# Shaping a minibinder against a PAS domain

The surface this binder covers combines a stretch of helix, a β-sheet face and nearby loops on a PAS domain S-box protein from a Bacteroidota bacterium. Every structure here is modelled, and every verdict on binding comes from computation rather than measurement.

Target sequence: MDLEILKIKLAESQKKQKELESQVEELSDFIENASLPLHWVNGSGIIIWANKVELDFLGYSKEEYVGKHISNFHADKNIIEDIMTRLIKKETLKNYPAKLKCKNGKIKPVLINSNVFWKEDKFIHTRCFTRDISELQKLEERKVEQILALENKNRALKLENASLKQDLNFIKNN

Starting binder, 63 residues: SRERLRELKEQAEGFSFEEFPEFRELFNELFEEYGIDPDFDDEDYDIFFDVLFLLAEALERSR

The predicted pose of the binder on its target:
Amino acid sequence: MDLEILKIKLAESQKKQKELESQVEELSDFIENASLPLHWVNGSGIIIWANKVELDFLGYSKEEYVGKHISNFHADKNIIEDIMTRLIKKETLKNYPAKLKCKNGKIKPVLINSNVFWKEDKFIHTRCFTRDISELQKLEERKVEQILALENKNRALKLENASLKQDLNFIKNN
Amino acid sequence: SRERLRELKEQAEGFSFEEFPEFRELFNELFEEYGIDPDFDDEDYDIFFDVLFLLAEALERSR
């Protein structure tokens, strides 16, 4: 193969490499800055990566979150234990209810969607997407409060009606 | 909106880096619409996670 053919092949290979690097970089930027909180956990329960949205959602720096055990950030240890048990059994979690601890002390209600990346039957890491349902939960709590207030009013009216009926009956017989 | 979600999934399954800017915009638009539309159910939401799982898998294989 002469020198000019080798130069052309090298230039073509370098162009393909640069294009692939650009494509990987663009996909990485999309995942890092996606609208969804996203994190990966290895088979030992250690958080190995989290996107910017995940960190902002919970209020941790990358250094405070990555490298730590995922159970540190769950309000209920039984829930995270069940999550990991199901994932190890190759289950996919869809809208699994959980409560996460934020740095500021708040507990956020979430739905967890997760599966596992397996390579040659080896657990490599989870892929976990989190849906914040704080506003939905507040709306539901407001609806429950309204229902309870109406039930209390109805109970009070039933007692008043019974009392008035008793008074009316007394007047009729006396 | 269901039709557009199906379109999104089809694009992710036949993923091409050449079409990624258009795909990115469609994903974000539909996800914002889903976030404010109370009529979206769990099946509609699953399509977004299926898409994200496909993209994450593509990224991992490209490394």
């Amino acid at each position: 193969m002469d020198l000019e053919i080798l130069k052309i092949k090298l230039a073509e290979s370098q162009k393909k490499q640069k294009e692939l690097e650009s494509q990987v970089e663009e996909l990485s930027d999309f995942i890092e800055n996606a609208s969804l909180p996203l994190h990966w956990v290895n088979g030992s329960g250690i958080i190995i990566w989290a996107n910017k949205v995940e960190l902002d959602f919970l209020g941790y720096s990358k250094e405070e979150y990555v490298g730590k055990h995922i159970s540190n950030f769950h309000a209920d240890k039984n829930i995270i234990e069940d999550i990991m048990t199901r994932l190890i059994k190759k289950e996919t979690l869809k809208n699994y209810p959980a409560k996460l601890k934020c740095k500021n002390g708040k507990i956020k209600p979430v739905l967890i969607n997760s599966n596992v990346f397996w390579k040659e039957d080896k657990f490599i890491h989870t892929r976990c997407f989190t849906r914040d349902i704080s506003e939905l939960q507040k709306l539901e709590e407001r609806k429950v409060e309204q229902i309870l207030a109406l039930e209390n009013k109805n109970r009070a009216l039933k007692l008043e009606n019974a009392s008035l009926k008793q008074d009316l009956n007394f007047i009729k017989n006396n | 909106s269901r039709e557009r979600l199906r379109e999104l999934k089809e694009q992710a399954e036949g993923f091409s880096f050449e079409e990624f800017p258009e795909f990115r915009e469609l994903f974000n638009e539909l996800f914002e619409e889903y976030g404010i539309d109370p009529d979206f159910d769990d099946e509609d939401y699953d399509i977004f996670f299926d898409v994200l799982f496909l993209l994450a898998e593509a990224l991992e294989r490209s490394r």

Each round mutates the best design so far, initially this starting binder, which has no reliable placement on the target. Residues belong to the binder unless marked as the target's.

## The binder's second and third helices

What does F17Q+D46A+F53T+R63W do? F17 sits in helix 2, D46 and F53 in helix 3 and R63 at the tip, all without known partners. The set is predicted to diminish binding. Placement stays uncertain, though losing the phenylalanines may remove useful nonpolar surface.

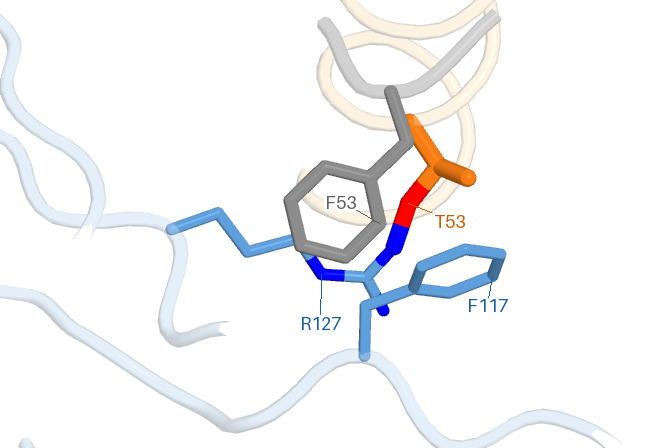
F53T near target F117 and R127, with the old binder laid onto the new pose (in close-ups, old side chains are gray, new ones orange and target residues blue). The close-ups each come from a single predicted structure, whose polar contacts are dashed; only those that persist from model to model count as bonds in the text.

How about tyrosines in helix 3, E57Y+L59Y? Neither old residue has a dependable contact. This variant is inferior by the score, and it offers no trustworthy interface to explain why.

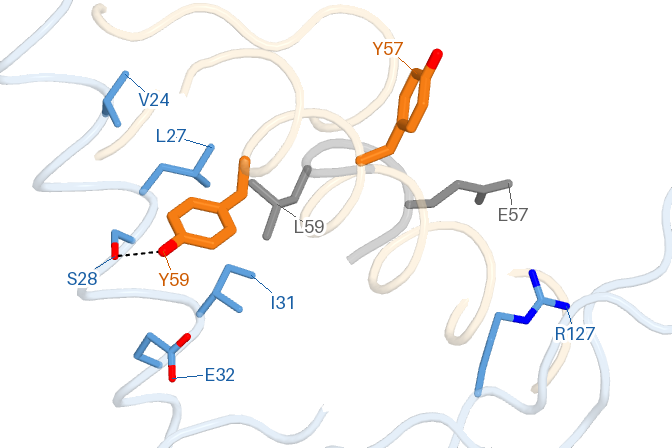
L59Y and E57Y with target V24, L27, S28, I31, E32 and R127.

Where does F31I+Y34R+Y45L+E60G lead? It replaces aromatics in both helices and a helix 3 glutamate, whose partners are unknown. It is expected to hurt. The binder remains unplaced, and glycine may loosen its helix.

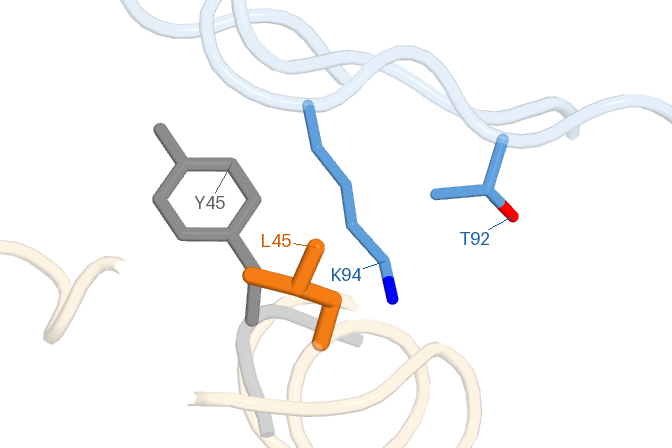
Y45L near target T92 and K94, with the old binder laid onto the new pose.

Does helix 3 suit more acid, as in A58E+L59E? The original nonpolar pair has no established contacts. The prediction is diminished binding, again without a clear pose. Charge would be costly if either position needs burying.

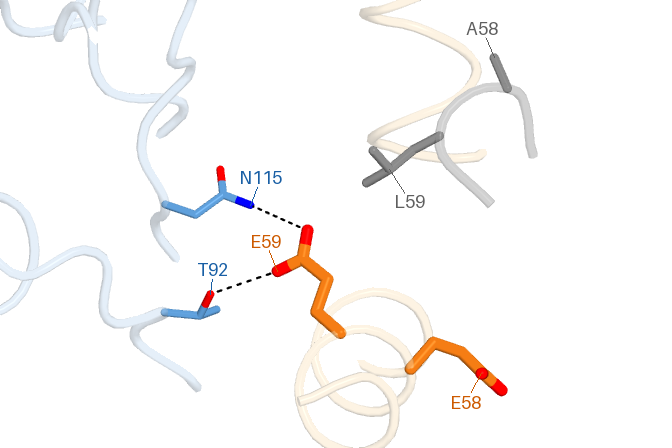
L59E and A58E near target T92 and N115, with the old binder laid onto the new pose.

What comes of F17L+R24F+L52M+F53R? These positions, also without known partners, span both helices, and an arginine and a phenylalanine effectively trade places. The result is inferior by the score, with no credible contacts to single out a cause.

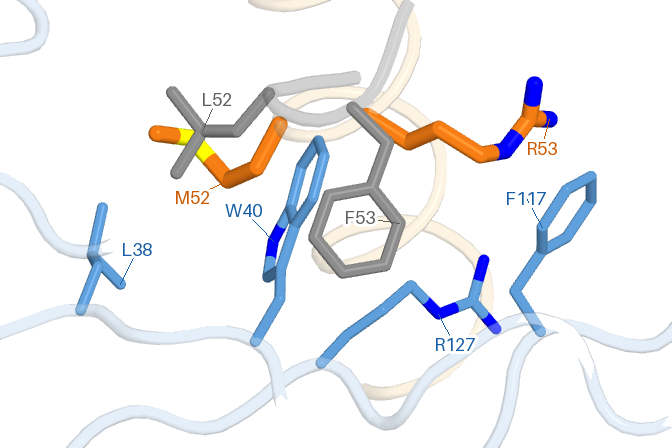
F53R and L52M near target L38, W40, F117 and R127, with the old binder laid onto the new pose.

And P21S+L30A+D46N? This removes a proline and a leucine from helix 2 and a charge from helix 3, none with a defined interface role. It is expected to hurt. The binding mode stays unresolved, as does the reason.

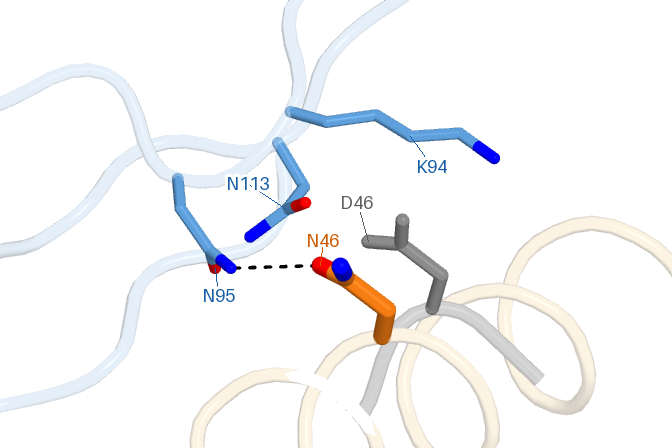
D46N with target K94, N95 and N113.

What about the conservative F31Y+E60D? It adds a hydroxyl in helix 2 and shortens an acid in helix 3, where contacts are so far undefined. The pair is predicted to boost binding and is carried forward. A credible pose appears: Y31 rests against target L36, while D60 meets target F117 and forms a salt bridge with target R127. The shorter acid may position its charge better, though either mutation could be responsible.

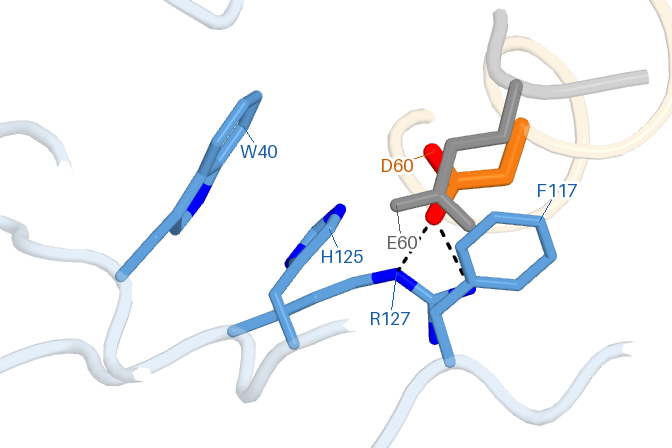
E60D with target W40, F117, H125 and R127.

## The target's helix and sheet

How does F20I+P21S+P38F+E57D fare? F20 lies against target E26, L27 and F30, P21 grazes target E26, P38 has no consistent partner, and E57 leans on target R127. The combination is inferior by the score. The pose becomes unreliable, leaving no way to tell which mutation is at fault.

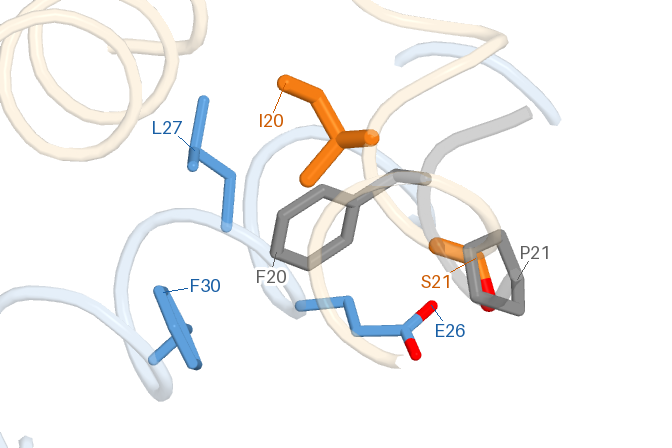
F20I and P21S near target E26, L27 and F30, with the variant laid onto the earlier design's pose.

What happens with F27Y+F49V+E57D? F27 touches target F30, F49 spreads over target N113, F129 and R131, and E57 adjoins target R127. This set is expected to help, and it becomes the best design so far. Y27 keeps its contact and adds a hydrogen bond to target S35, while D57 forms a salt bridge with target R127. V49 retains only target N113, and the backbone of F40 now hydrogen-bonds to target R131. The added polar links plausibly outweigh the smaller footprint at position 49.

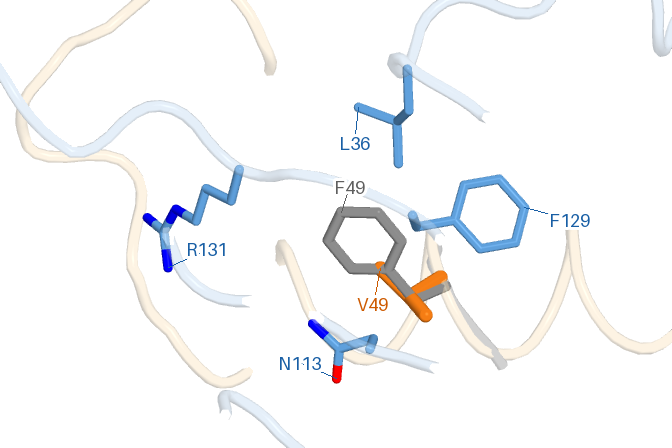
F49V with target L36, N113, F129 and R131.

What is the effect of F20M+D57W? F20 covers target E26, L27 and F30, and D57 pairs with target R127. Predicted binding falls sharply, and the placement is no longer dependable. Tryptophan cannot form the salt bridge, a likely cost, although the flexible methionine may contribute.

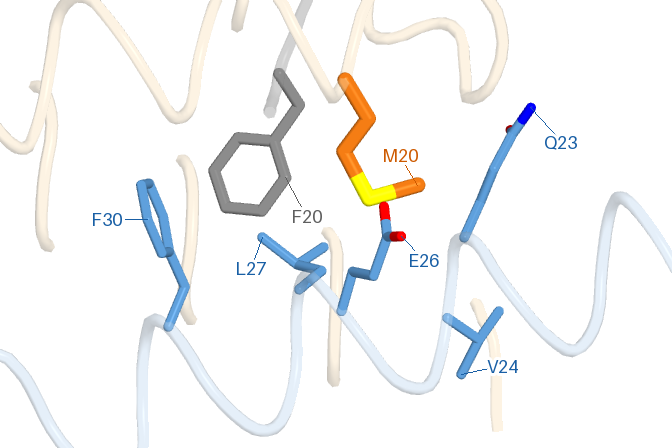
F20M with target Q23, V24, E26, L27 and F30.

How does the sheet respond to E18H+D50E+F53I+D57K? E18 skims target Q23, D50 pairs with target K94, F53 covers target N113, S114, N115, R127 and F129, and D57 pairs with target R127. The variant is far inferior by the score and has no settled pose. Lysine probably repels the target arginine, and isoleucine may cover the sheet less well than a flat ring.

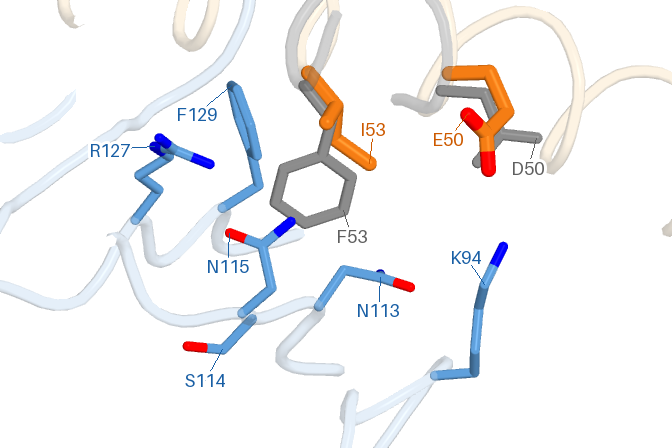
F53I and D50E near target K94, N113, S114, N115, R127 and F129, with the variant laid onto the earlier design's pose.

## Helix 2 and the loop beyond it

What does E18D+F20I+P21S+I36A bring? E18 and P21 only brush target Q23 and E26 respectively, F20 meets target E26, L27 and F30, and I36 has no regular partner. These mutations are predicted to boost binding and are kept. I20 extends its contacts to target Q23, and S21 hydrogen-bonds to target E26, while D18 and A36 still make little or no contact. R24 gains target D29 and S62 gains target V24, although F15 loses target L27 and F40 loses its backbone bond. A better fit along the target helix seems the likeliest reason.

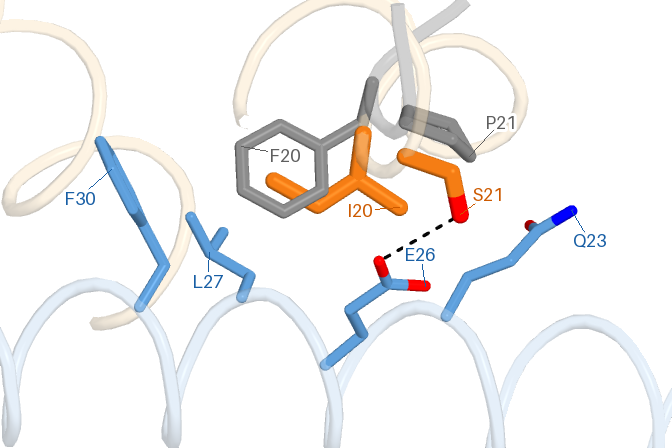
F20I and P21S with target Q23, E26, L27 and F30.

And F17L+P38F+F40Y+D44A? F17 lies along target L20, Q23, V24 and L27, while the others have no lasting contacts. The design is superior by the score and takes over as the best so far. F38 settles against target L36 and hydrogen-bonds through its backbone to target R131. Y40 reaches target L139, and A44 stays uninvolved. L17 gives up target L20 and Y31 leaves target L36, but F15 regains target L27. The new aromatic contacts probably extend the interface.

F20I, P21S, P38F and E57D, which were inferior together earlier, are now all in place, so their value appears to depend on the surrounding sequence.

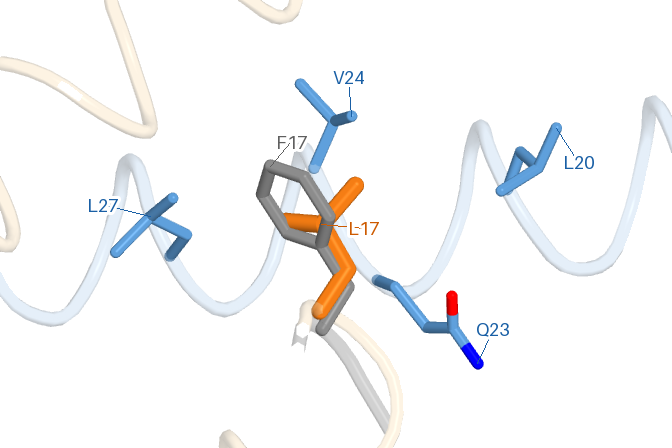
F17L with target L20, Q23, V24 and L27.

What follows from R24Y+R61Q? R24 lies against target F30 and forms a salt bridge with target D29, whereas R61, in helix 3, just grazes target F117. The pair is expected to hurt considerably. Y24 keeps target F30 but loses target D29, and L52 also slips off target F30. Since Q61 retains the same faint contact, the lost salt bridge is the likelier cause.

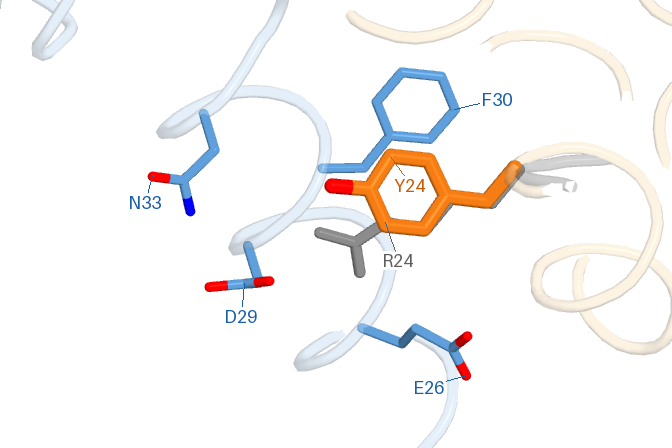
R24Y with target E26, D29, F30 and N33.

## Along helix 3

How does R24Q+D39L+L55M+D60K turn out? R24 pairs with target D29, the loop residue D39 skims target R131, D132, E135 and L136, and L55 sits against target L27 and F30. D60 touches target F117, hydrogen-bonds to target H125 and pairs with target R127. Binding is predicted to diminish greatly, and no reliable pose remains. Neutralizing one salt-bridging charge and reversing another could account for this.

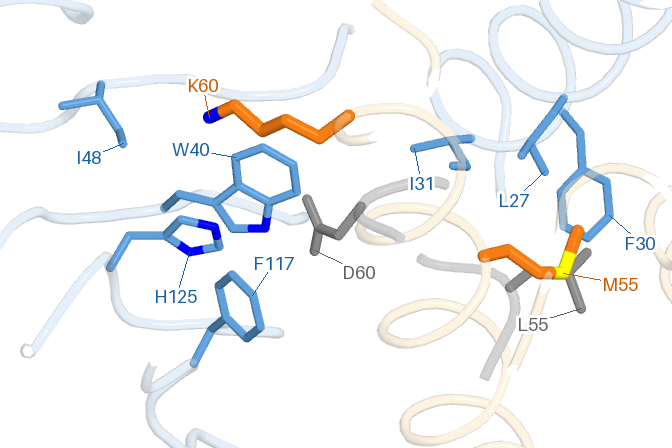
D60K and L55M with target L27, F30, I31, W40, I48, F117 and H125.

What about Y45W+L55K+S62D? Y45 contacts target L36 and R131, L55 meets target L27 and F30, and S62 touches target V24. By the score this is far inferior, and its placement is uncertain. Charges facing nonpolar target residues are a likely burden, and tryptophan may be too bulky.

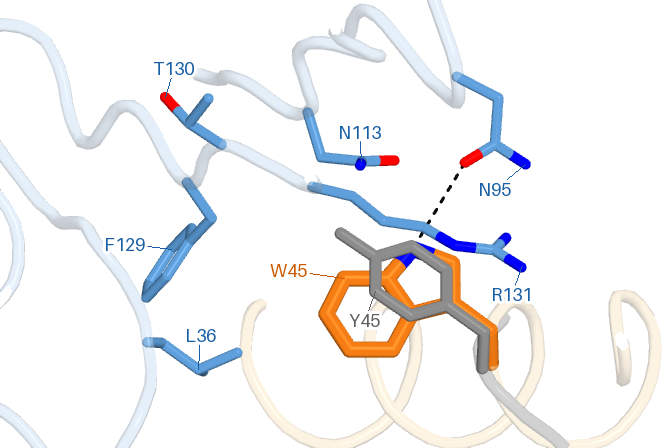
Y45W with target L36, N95, N113, F129, T130 and R131.

## What this target wants

The best design overall combines F31Y+E60D, F27Y+F49V+E57D, E18D+F20I+P21S+I36A and F17L+P38F+F40Y+D44A. It is far superior to the start by the score, with a confidently predicted interface.

Final binder: SRERLRELKEQAEGFSLDEISEFRELYNELYEEYGADFDYDDEAYDIFVDVLFLLADALDRSR

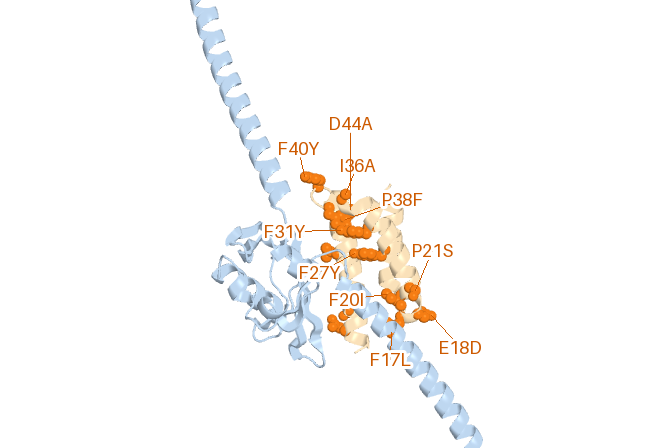
The final complex, with the target pale blue, the binder pale orange and side chains that differ from the start as orange spheres.

Mutations always came in groups, so preferences at single positions are inferences. The predictions favor nonpolar cover for the target helix around V24, L27, F30 and I31, supplied by binder F15, L17, I20, L52, L55 and L59. They also favor aromatics elsewhere: F53 across the target sheet beside V49, F38 and Y45 against target L36, and Y40 at target L139.

Around these contacts, the predictions favor matched charges: aspartates at binder positions 57 and 60 for target R127, D50 for target K94, D42 for target R131, and R24 for target D29. Hydroxyls on S21 and Y27 supply hydrogen bonds to target E26 and S35.

The changes to avoid, as far as the predictions show, are lysine facing target R127, loss of the arginine at 24 or the ring at 53, and charge at 55 or 59, where the binder meets the target's nonpolar helix face.